# Editing an antibody Fv against a Streptomyces nuclear transport factor 2 family protein

The surface covered by the antibody Fv spanned helices, strands and loops of a nuclear transport factor 2 family protein from an unclassified Streptomyces. It mixed charged side chains with aromatic and aliphatic patches.

Target sequence: MTPTSEPAREAEPLHIAKKYVSCYNDQNYDELTAILHPRSFRFSHHNRGVYAESAAEFVELLRRMGAEVFPDRRFTAIRSAHVFDDVVLLDTRWSGRPIVTVPGRFEAGTELVMYIKSLIVVDDGVISEIRDHN

Starting Fv: VH: QVQLVQSGAEVKKPGASVKVSCKASGYYFELLQMHWVRQAPGQGLEWMGRINPLVDFTKYAPRLQDRVTMTRDTSTSTVYMELSSLRSEDTAVYYCASYAYNLFYWGQGTTVTVSS VL: DVVMTQSPLSLPVTLGQPASISCKSSQSLLDSDGNSYLNWFQQRPGQSPRRLIYQVSKRDPGVPDRFSGSGSGTDFTLKISRVEAEDVGVYYCLQHLGPELLFGQGTRLEIK

Backbone model:
């Protein structure tokens, strides 16, 4: 990759954040892995107590959650997006119909809708951190 | 609600290993990320590590990473913490803990005494 | 790494009087929605830790309203408006920004 004096617009943090959403929705884990920082990526969903300390852990978490809990999950809308330097704040609508029951959280067969705020940090054209809250 | 029940007290000699269990109930086990925290007599709480049972990934405190191993058995909803090459400084109460339903749950603690 | 620093480390208090415990973090604890993920735990003698406060100021169920939390950014405070005998124990702050549970050193509260 040849360095330039000005990065291309397609490498903007918003473009990368939208790529994350599309990879997530398409369950395209190879492309998802390609846009996550290979050494320093971290994921957190603090109010749910869910963490991943690497791209490999995060991608496998998503794969297993999609296979075993929410096979049809997706972000159904980006309701707002704000860009601050290398940080993107997304407000999204998420939905999924679980195939297992977790009492007090969701019931198998009943659609779950969440409105998720995501803080996405982009470093050198890849995501280094995702912080979710809902 | 979530209940975490730990194995009983252990007395060990220096150089041995100890394996403490923590059985979880009241939640979907594989979605319950599990921590181990220890507390030496008169000391504060020291985080030892975390296991993600869904994907069998671990993160250990750097100070302990060469001696600690965390595993899980999904068929019994149980997490294990094994600490090897025990020293007298490892004498502590060992707790498992997890976060679910917007609450922290703690096991009752397991006393491990390392003495010659 | 985030470091949580508490003060004081020992806090003798007269029964019925207020108590105040400080916790400072080496990094901001804000999340994507502007919330700080700072928790306070209580450990009574011989017992497992128990969370009192989450997200700086929200009490867990069953926690008496004499316990309150405040602060923002890197500076946080736990207050007990009227100390009771059952409040004896060690109080820990904890950041909740990753899989690590990085506790402050603890503040030992005693009745004098």
């Amino acid at each position: 990759m040849t360095p330039t004096s000005e990065p291309a617009r397609e490498a903007e943090p918003l473009h990368i954040a939208k790529k994350y959403v599309s990879c997530y929705n398409d369950q395209n884990y190879d492309e998802l892995t390609a846009i996550l920082h290979p050494r320093s990526f971290r994921f957190s969903h603090h109010n749910r107590g869910v963490y991943a300390e690497s791209a490999a852990e995060f991608v496998e978490l998503l794969r297993r959650m999609g296979a075993e809990v929410f096979p049809d999950r997706r972000f159904t809308a980006i309701r707002s997006a704000h860009v601050f330097d290398d940080v993107v704040l997304l407000d999204t609508r998420w939905s999924g119909r679980p195939i297992v029951t977790v009492p007090g959280r969701f019931e198998a067969g009943t659609e779950l809708v969440m409105y998720i705020k995501s803080l996405i940090v982009v470093d050198d054209g890849v995501i280094s951190e995702i912080r979710d809250h809902n | 609600q979530v209940q975490l029940v730990q194995s009983g007290a252990e007395v060990k000699k220096p150089g041995a290993s100890v394996k403490v269990s923590c059985k979880a109930s009241g939640y979907y086990f594989e979605l319950l990320q599990m921590h181990w925290v220890r507390q030496a007599p008169g000391q504060g709480l020291e985080w030892m590590g975390r296991i993600n049972p869904l994907v069998d990934f671990t993160k250990y405190a750097p100070r302990l990473q060469d001696r600690v191993t965390m595993t899980r058995d999904t068929s019994t909803s149980t997490v294990y913490m094994e600490l090897s090459s025990l020293r007298s400084e490892d004498t502590a109460v060992y707790y498992c803990a997890s976060y679910a339903y917007n609450l922290f749950y703690w096991g009752q603690g397991t006393t491990v005494t390392v003495s010659s | 790494d985030v470091v949580m620093t508490q003060s004081p480390l020992s806090l003798p208090v007269t029964l019925g009087q207020p108590a105040s415990i400080s916790c400072k973090s080496s990094q901001s604890l804000l999340d994507s929605d502007g919330n700080s993920y700072l928790n306070w735990f209580q450990q009574r003698p011989g017992q497992s830790p128990r969370r009192l406060i989450y997200q700086v100021s929200k009490r867990d169920p069953g926690v008496p309203d004499r316990f309150s939390g405040s602060g923002s950014g890197t500076d946080f405070t736990l207050k007990i408006s009227r100390v009771e005998a059952e409040d004896v124990g060690v109080y820990y702050c904890l950041q909740h920004l990753g899989p690590e549970l990085l506790f402050g050193q603890g503040t030992r509260l005693e009745i004098k």

All structures and outcomes here were computational predictions for the binding interface, not measurements. Binder residues carry the prefix H: (heavy chain) or L: (light chain), and target residues have none. Numbering runs sequentially along each chain, without an antibody scheme. Each design was made from, and compared with, the best so far, called the working design.

## H:V55W, L:L97Y and L:P99W

The first design introduced aromatic rings at H:Val55, which lay against helical Glu60, Leu61 and Arg64, at L:Leu97, which touched His46, and at L:Pro99, which touched Tyr51 and Glu53. With these swapped in, the Fv ended up a far weaker predicted binder. No reliable complex emerged. The larger side chains may have crowded the interface, although none was tested alone.

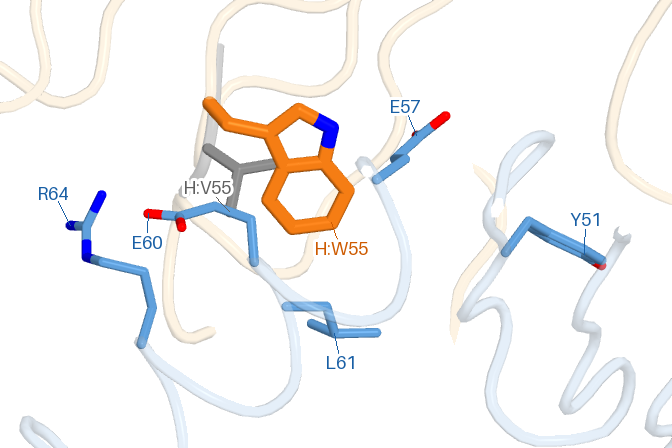
H:V55W is shown with Tyr51, Glu57, Glu60, Leu61 and Arg64, with the old side chain gray, the new one orange and target residues blue. Each close-up shows one of several predicted models, with close polar atoms joined by dashes; the text follows the consensus of the predictions, so the two can differ.

## H:R50N, H:V55K and L:D33N

These edits replaced H:Arg50, salt-bridged to Glu57, H:Val55, resting on the helix, and L:Asp33, hydrogen-bonded to His133. When they were present, the modelled hold on the target loosened greatly, and the Fv could not be placed with confidence. Loss of the salt bridge or a lysine close to Arg64 could have been responsible. The starting Fv remained the working design.

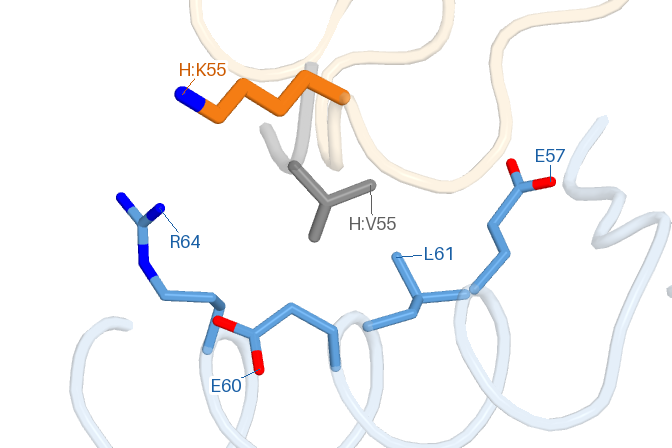
H:V55K is overlaid on the earlier design's pose beside Glu57, Glu60, Leu61 and Arg64.

## L:H96I

In CDR-L3, isoleucine replaced L:His96, which had leaned on Tyr51 and hydrogen-bonded to it. The change helped predicted binding and was carried forward. L:Ile96 touched both His46 and Tyr51, suggesting that nonpolar contact with these rings was worth more than the hydrogen bond. Elsewhere, H:Asn102 and Asn47 formed a hydrogen bond between their backbones, and an unfavorable approach of L:Glu100 to Glu53 disappeared.

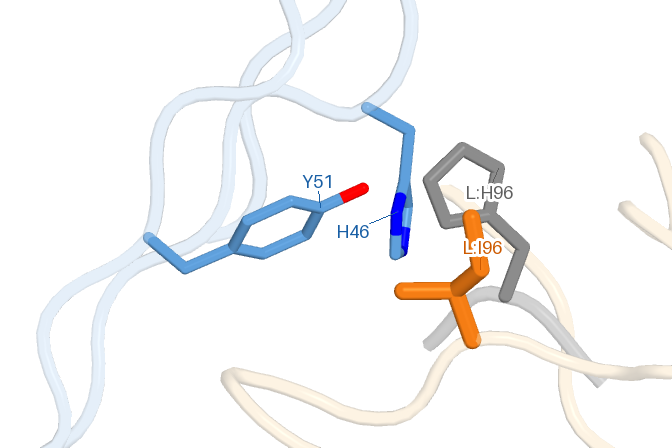
L:H96I is shown with His46 and Tyr51.

## L:G98N

L:Gly98, which only grazed Tyr51, became asparagine. This swap left a weaker predicted binder and was not kept. The asparagine likewise made little contact. Salt bridges appeared elsewhere, but H:Gln33 no longer lay against Tyr51, and CDR-L1 lost hydrogen bonds to Lys117 and Arg131. In this setting, the added side chain may have disturbed the loops without finding a partner of its own.

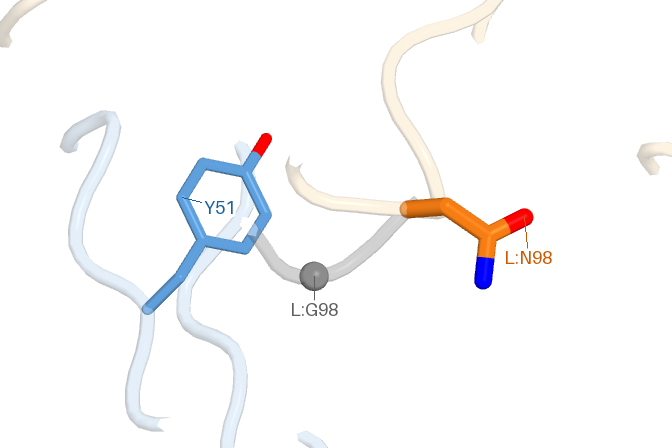
L:G98N is shown with Tyr51.

## H:Q33F

Phenylalanine replaced H:Gln33 of CDR-H1, which contacted Val50 and Tyr51 and hydrogen-bonded to the Tyr51 backbone. With this edit present, the computed hold loosened sharply, leaving no dependable binding arrangement. A phenyl ring cannot replace an amide's hydrogen bond, and it may also have been too bulky beside this strand.

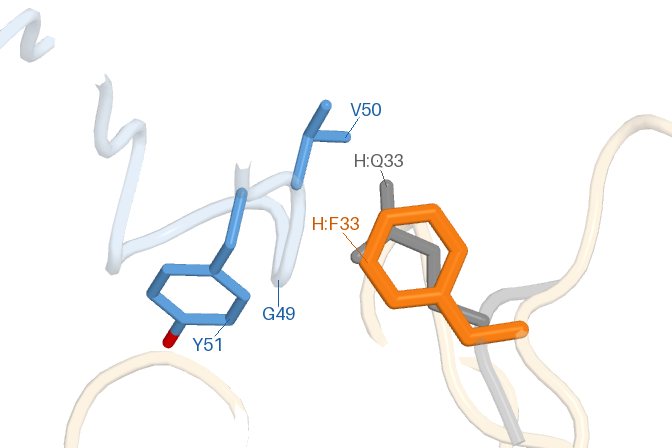
H:Q33F is shown with Gly49, Val50 and Tyr51.

## H:Y28L, L:G98N and L:P99S

This design altered H:Tyr28, which covered Val100 and Val102, L:Gly98, at the edge of Tyr51, and L:Pro99, which rested on Glu53. The combined change helped predicted binding and became the working design.

H:Leu28 retained contact with Val102, L:Asn98 hydrogen-bonded to Arg42, and L:Ser99 bonded to Glu53 through both backbone and side chain. L:Asp31 gained a salt bridge to Arg131, although neighboring residues lost hydrogen bonds. Serine supplies a hydroxyl and a backbone NH that proline lacks, and it may have let the previously unhelpful asparagine reach Arg42. No single edit could be credited.

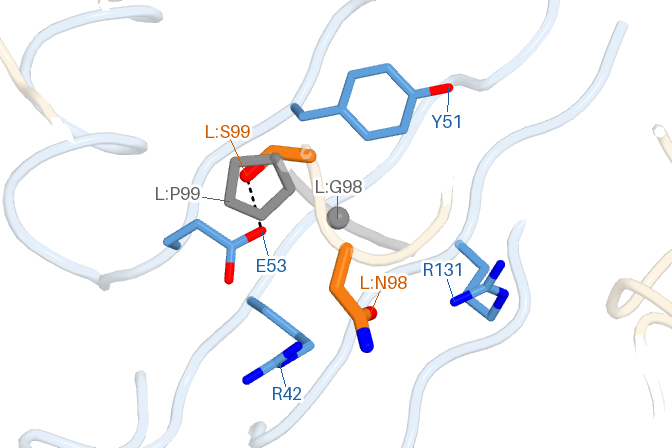
L:P99S and L:G98N are shown with Arg42, Tyr51, Glu53 and Arg131.

## H:P53V

H:Pro53 in CDR-H2, which had no consistent contact with the target, became valine. With valine swapped in, the Fv ended up a stronger predicted binder, and the edit was kept. Valine made no stable contact either, but H:Leu54 now reached Leu61 and L:Ile96 regained contact with His46. The benefit was probably indirect, perhaps from releasing proline's constraint on the loop.

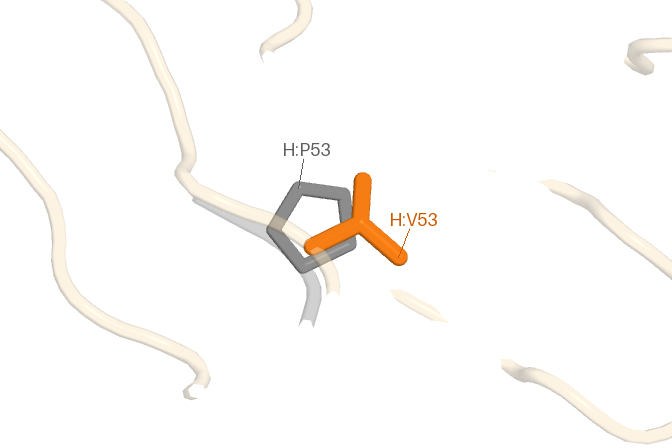
H:P53V is shown with no target residue near enough to be drawn.

## H:R50L

Leucine replaced H:Arg50, the salt-bridge partner of Glu57. In its presence the predicted hold loosened severely, and the Fv's position became uncertain. Together with the earlier design containing H:R50N, this suggested that the acidic patch needed a long, positively charged partner.

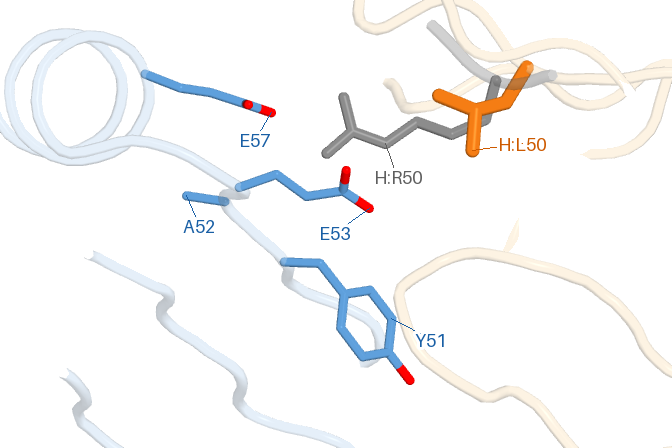
H:R50L is shown with Tyr51, Ala52, Glu53 and Glu57.

## H:F57N, L:D33Y and L:S99I

Before these edits, H:Phe57 covered Ala56, Glu57 and Glu60, L:Asp33 touched His133, and L:Ser99 hydrogen-bonded to Glu53. The change hurt predicted binding badly.

The Fv shifted on the target. L:Tyr33 spread across Leu89, Lys117, Leu119, Arg131 and His133, and H:Asn57 hydrogen-bonded to Glu57. However, L:Ile99 lacked serine's bonds to Glu53, H:Arg50 switched from Glu57 to Glu53, and H:Leu54 lost its backbone bond to Arg64. The tyrosine's broad contacts apparently could not offset these disruptions.

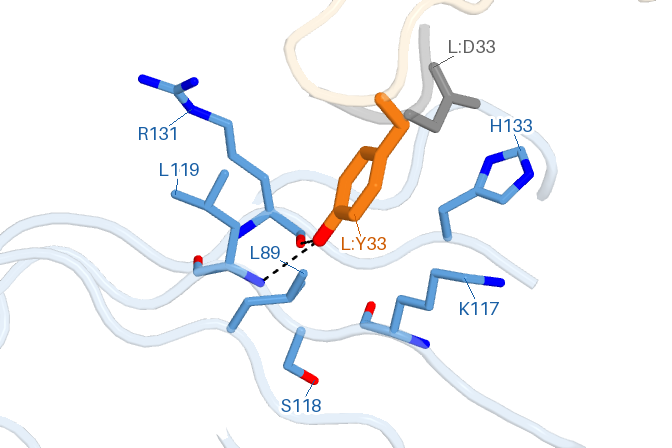
L:D33Y is shown with Leu89, Lys117, Ser118, Leu119, Arg131 and His133.

## L:N98Y

Tyrosine replaced L:Asn98, which was hydrogen-bonded to Arg42. After this swap, the Fv was predicted to bind much like the working design, which stayed unchanged. L:Tyr98 touched Arg42 and Ser44 and hydrogen-bonded to Glu129. These gains may have been cancelled as L:Asp31 lost its salt bridge to Arg131 and H:Lys59 approached the similarly charged Arg42.

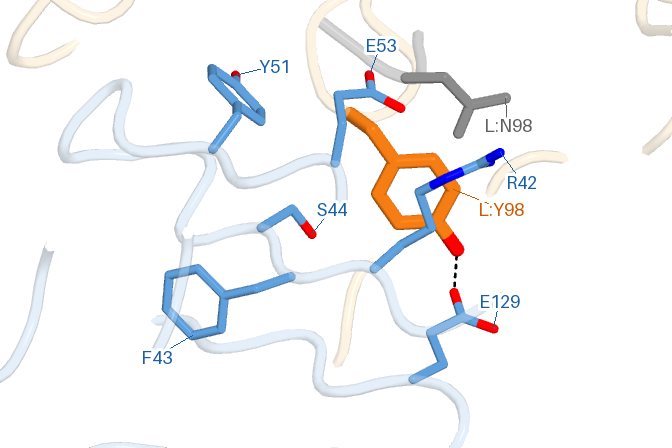
L:N98Y is shown with Arg42, Phe43, Ser44, Tyr51, Glu53 and Glu129.

## H:Y27F, H:L31S and H:F57L

These edits trimmed H:Tyr27 on Val102, H:Leu31 on Met65, and H:Phe57 on Ala56, Glu57 and Glu60. With all of them present, the expected hold was far looser, and no trustworthy complex was obtained. Reduced nonpolar coverage of the helical surface was a plausible cause, but the individual effects were unresolved.

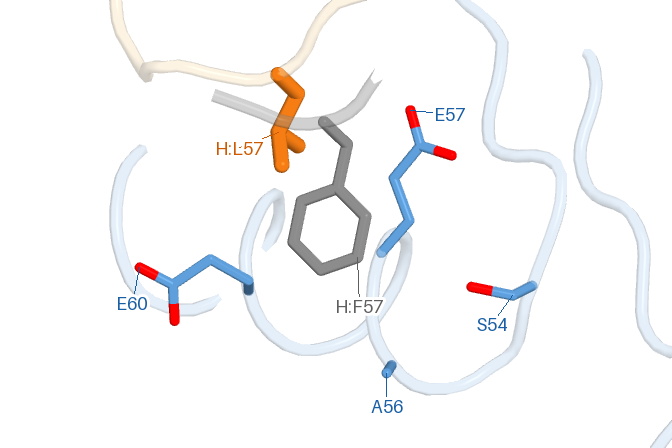
H:F57L is shown with Ser54, Ala56, Glu57 and Glu60.

## L:N98H

Histidine took the place of L:Asn98, the hydrogen-bond partner of Arg42. The change was roughly neutral for predicted binding and was not adopted. L:His98 lay against Arg42 without the hydrogen bond, suggesting that this bond was dispensable. The L:Asp31 salt bridge was again lost, while H:Gln33 gained contact with Val50.

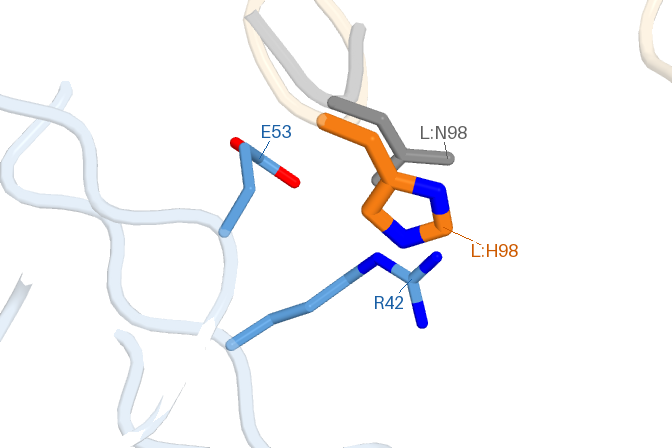
L:N98H is shown with Arg42 and Glu53.

## H:L28N

H:Leu28, which rested on Val102, became asparagine. With this swapped in, predicted binding ended up about level with the working design, so leucine stayed. H:Asn28 only brushed Val100 and Val102, implying that close packing at this position contributed little.

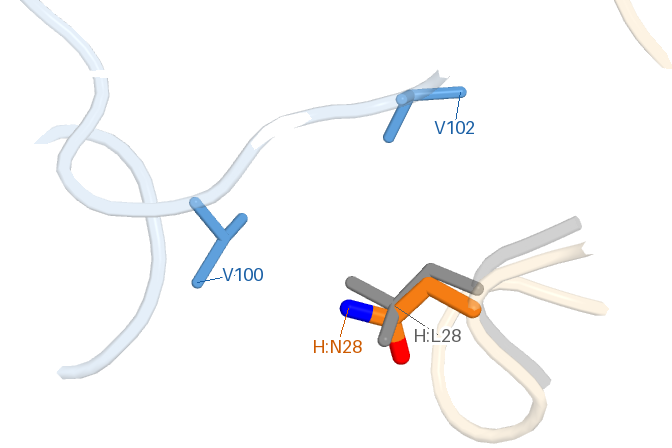
H:L28N is shown with Val100 and Val102.

## H:F57G, H:K59V and H:Y101L

This design replaced H:Phe57 on the helix, H:Lys59, salt-bridged to Glu53, and H:Tyr101, which lay against Arg48 and Arg105 and shared a backbone hydrogen bond with Arg48. With these edits present, the modelled hold loosened drastically, and the binding geometry was unresolved. Removing aromatic surface and a complementary charge together probably cost too much, and glycine may also have made CDR-H2 more mobile.

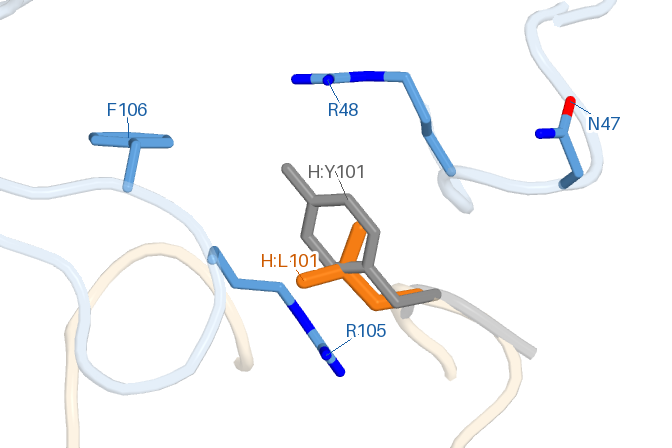
H:Y101L is overlaid on the earlier design's pose beside Asn47, Arg48, Arg105 and Phe106.

## L:N98W

Tryptophan replaced L:Asn98 beside Arg42. The change was about neutral for predicted binding and was not kept. L:Trp98 reached Arg42, Phe43, Ser44, Glu129 and Arg131. As with tyrosine and histidine, the L:Asp31 salt bridge disappeared and H:Lys59 lay near Arg42, which may have offset the larger contact surface.

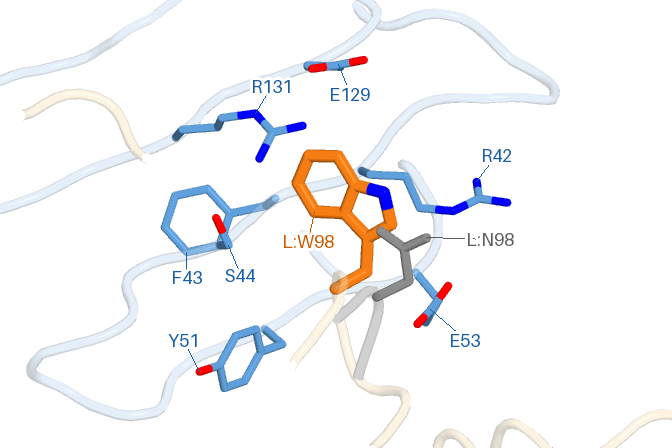
L:N98W is shown with Arg42, Phe43, Ser44, Tyr51, Glu53, Glu129 and Arg131.

## The final design

The best design combined H:Y28L, H:P53V, L:H96I, L:G98N and L:P99S. It was predicted to bind far better than the starting Fv, with a confidently modelled interface.

Final Fv: VH: QVQLVQSGAEVKKPGASVKVSCKASGYLFELLQMHWVRQAPGQGLEWMGRINVLVDFTKYAPRLQDRVTMTRDTSTSTVYMELSSLRSEDTAVYYCASYAYNLFYWGQGTTVTVSS VL: DVVMTQSPLSLPVTLGQPASISCKSSQSLLDSDGNSYLNWFQQRPGQSPRRLIYQVSKRDPGVPDRFSGSGSGTDFTLKISRVEAEDVGVYYCLQILNSELLFGQGTRLEIK

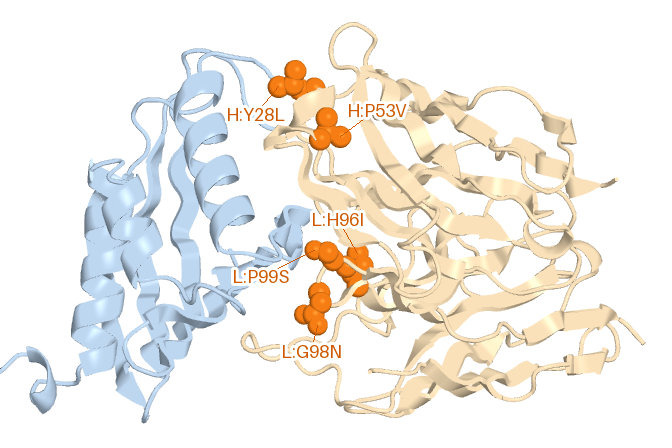
The final complex is shown with the target pale blue, the binder pale orange and side chains that differ from the start as orange spheres.

## What the target favored in a binder

The predictions favored a positive side chain at H:Arg50 facing Glu57 and a hydrogen-bonding amide at H:Gln33 facing the Tyr51 backbone. They also appeared to favor nonpolar coverage of the helical surface by H:Leu31, H:Leu54, a compact H:Val55 and an aromatic H:Phe57, along with H:Lys59 at Glu53 and H:Tyr101 at Arg48 and Arg105. Evidence for this second group came only from contacts and combined edits. Valine was preferred to proline at H:53, just off the interface.

In the light chain, the models favored aliphatic L:Ile96 against His46 and Tyr51 and, less certainly, a small hydrogen-bond donor at L:Ser99 for Glu53. With that serine in place, L:98 accepted asparagine or aromatic rings about equally, and H:28 tolerated leucine or asparagine. The predictions argued against neutralizing H:Arg50, placing phenylalanine at H:33, or enlarging or trimming several packed side chains at once. Added contacts were no guarantee of better predicted binding when existing polar pairings were lost.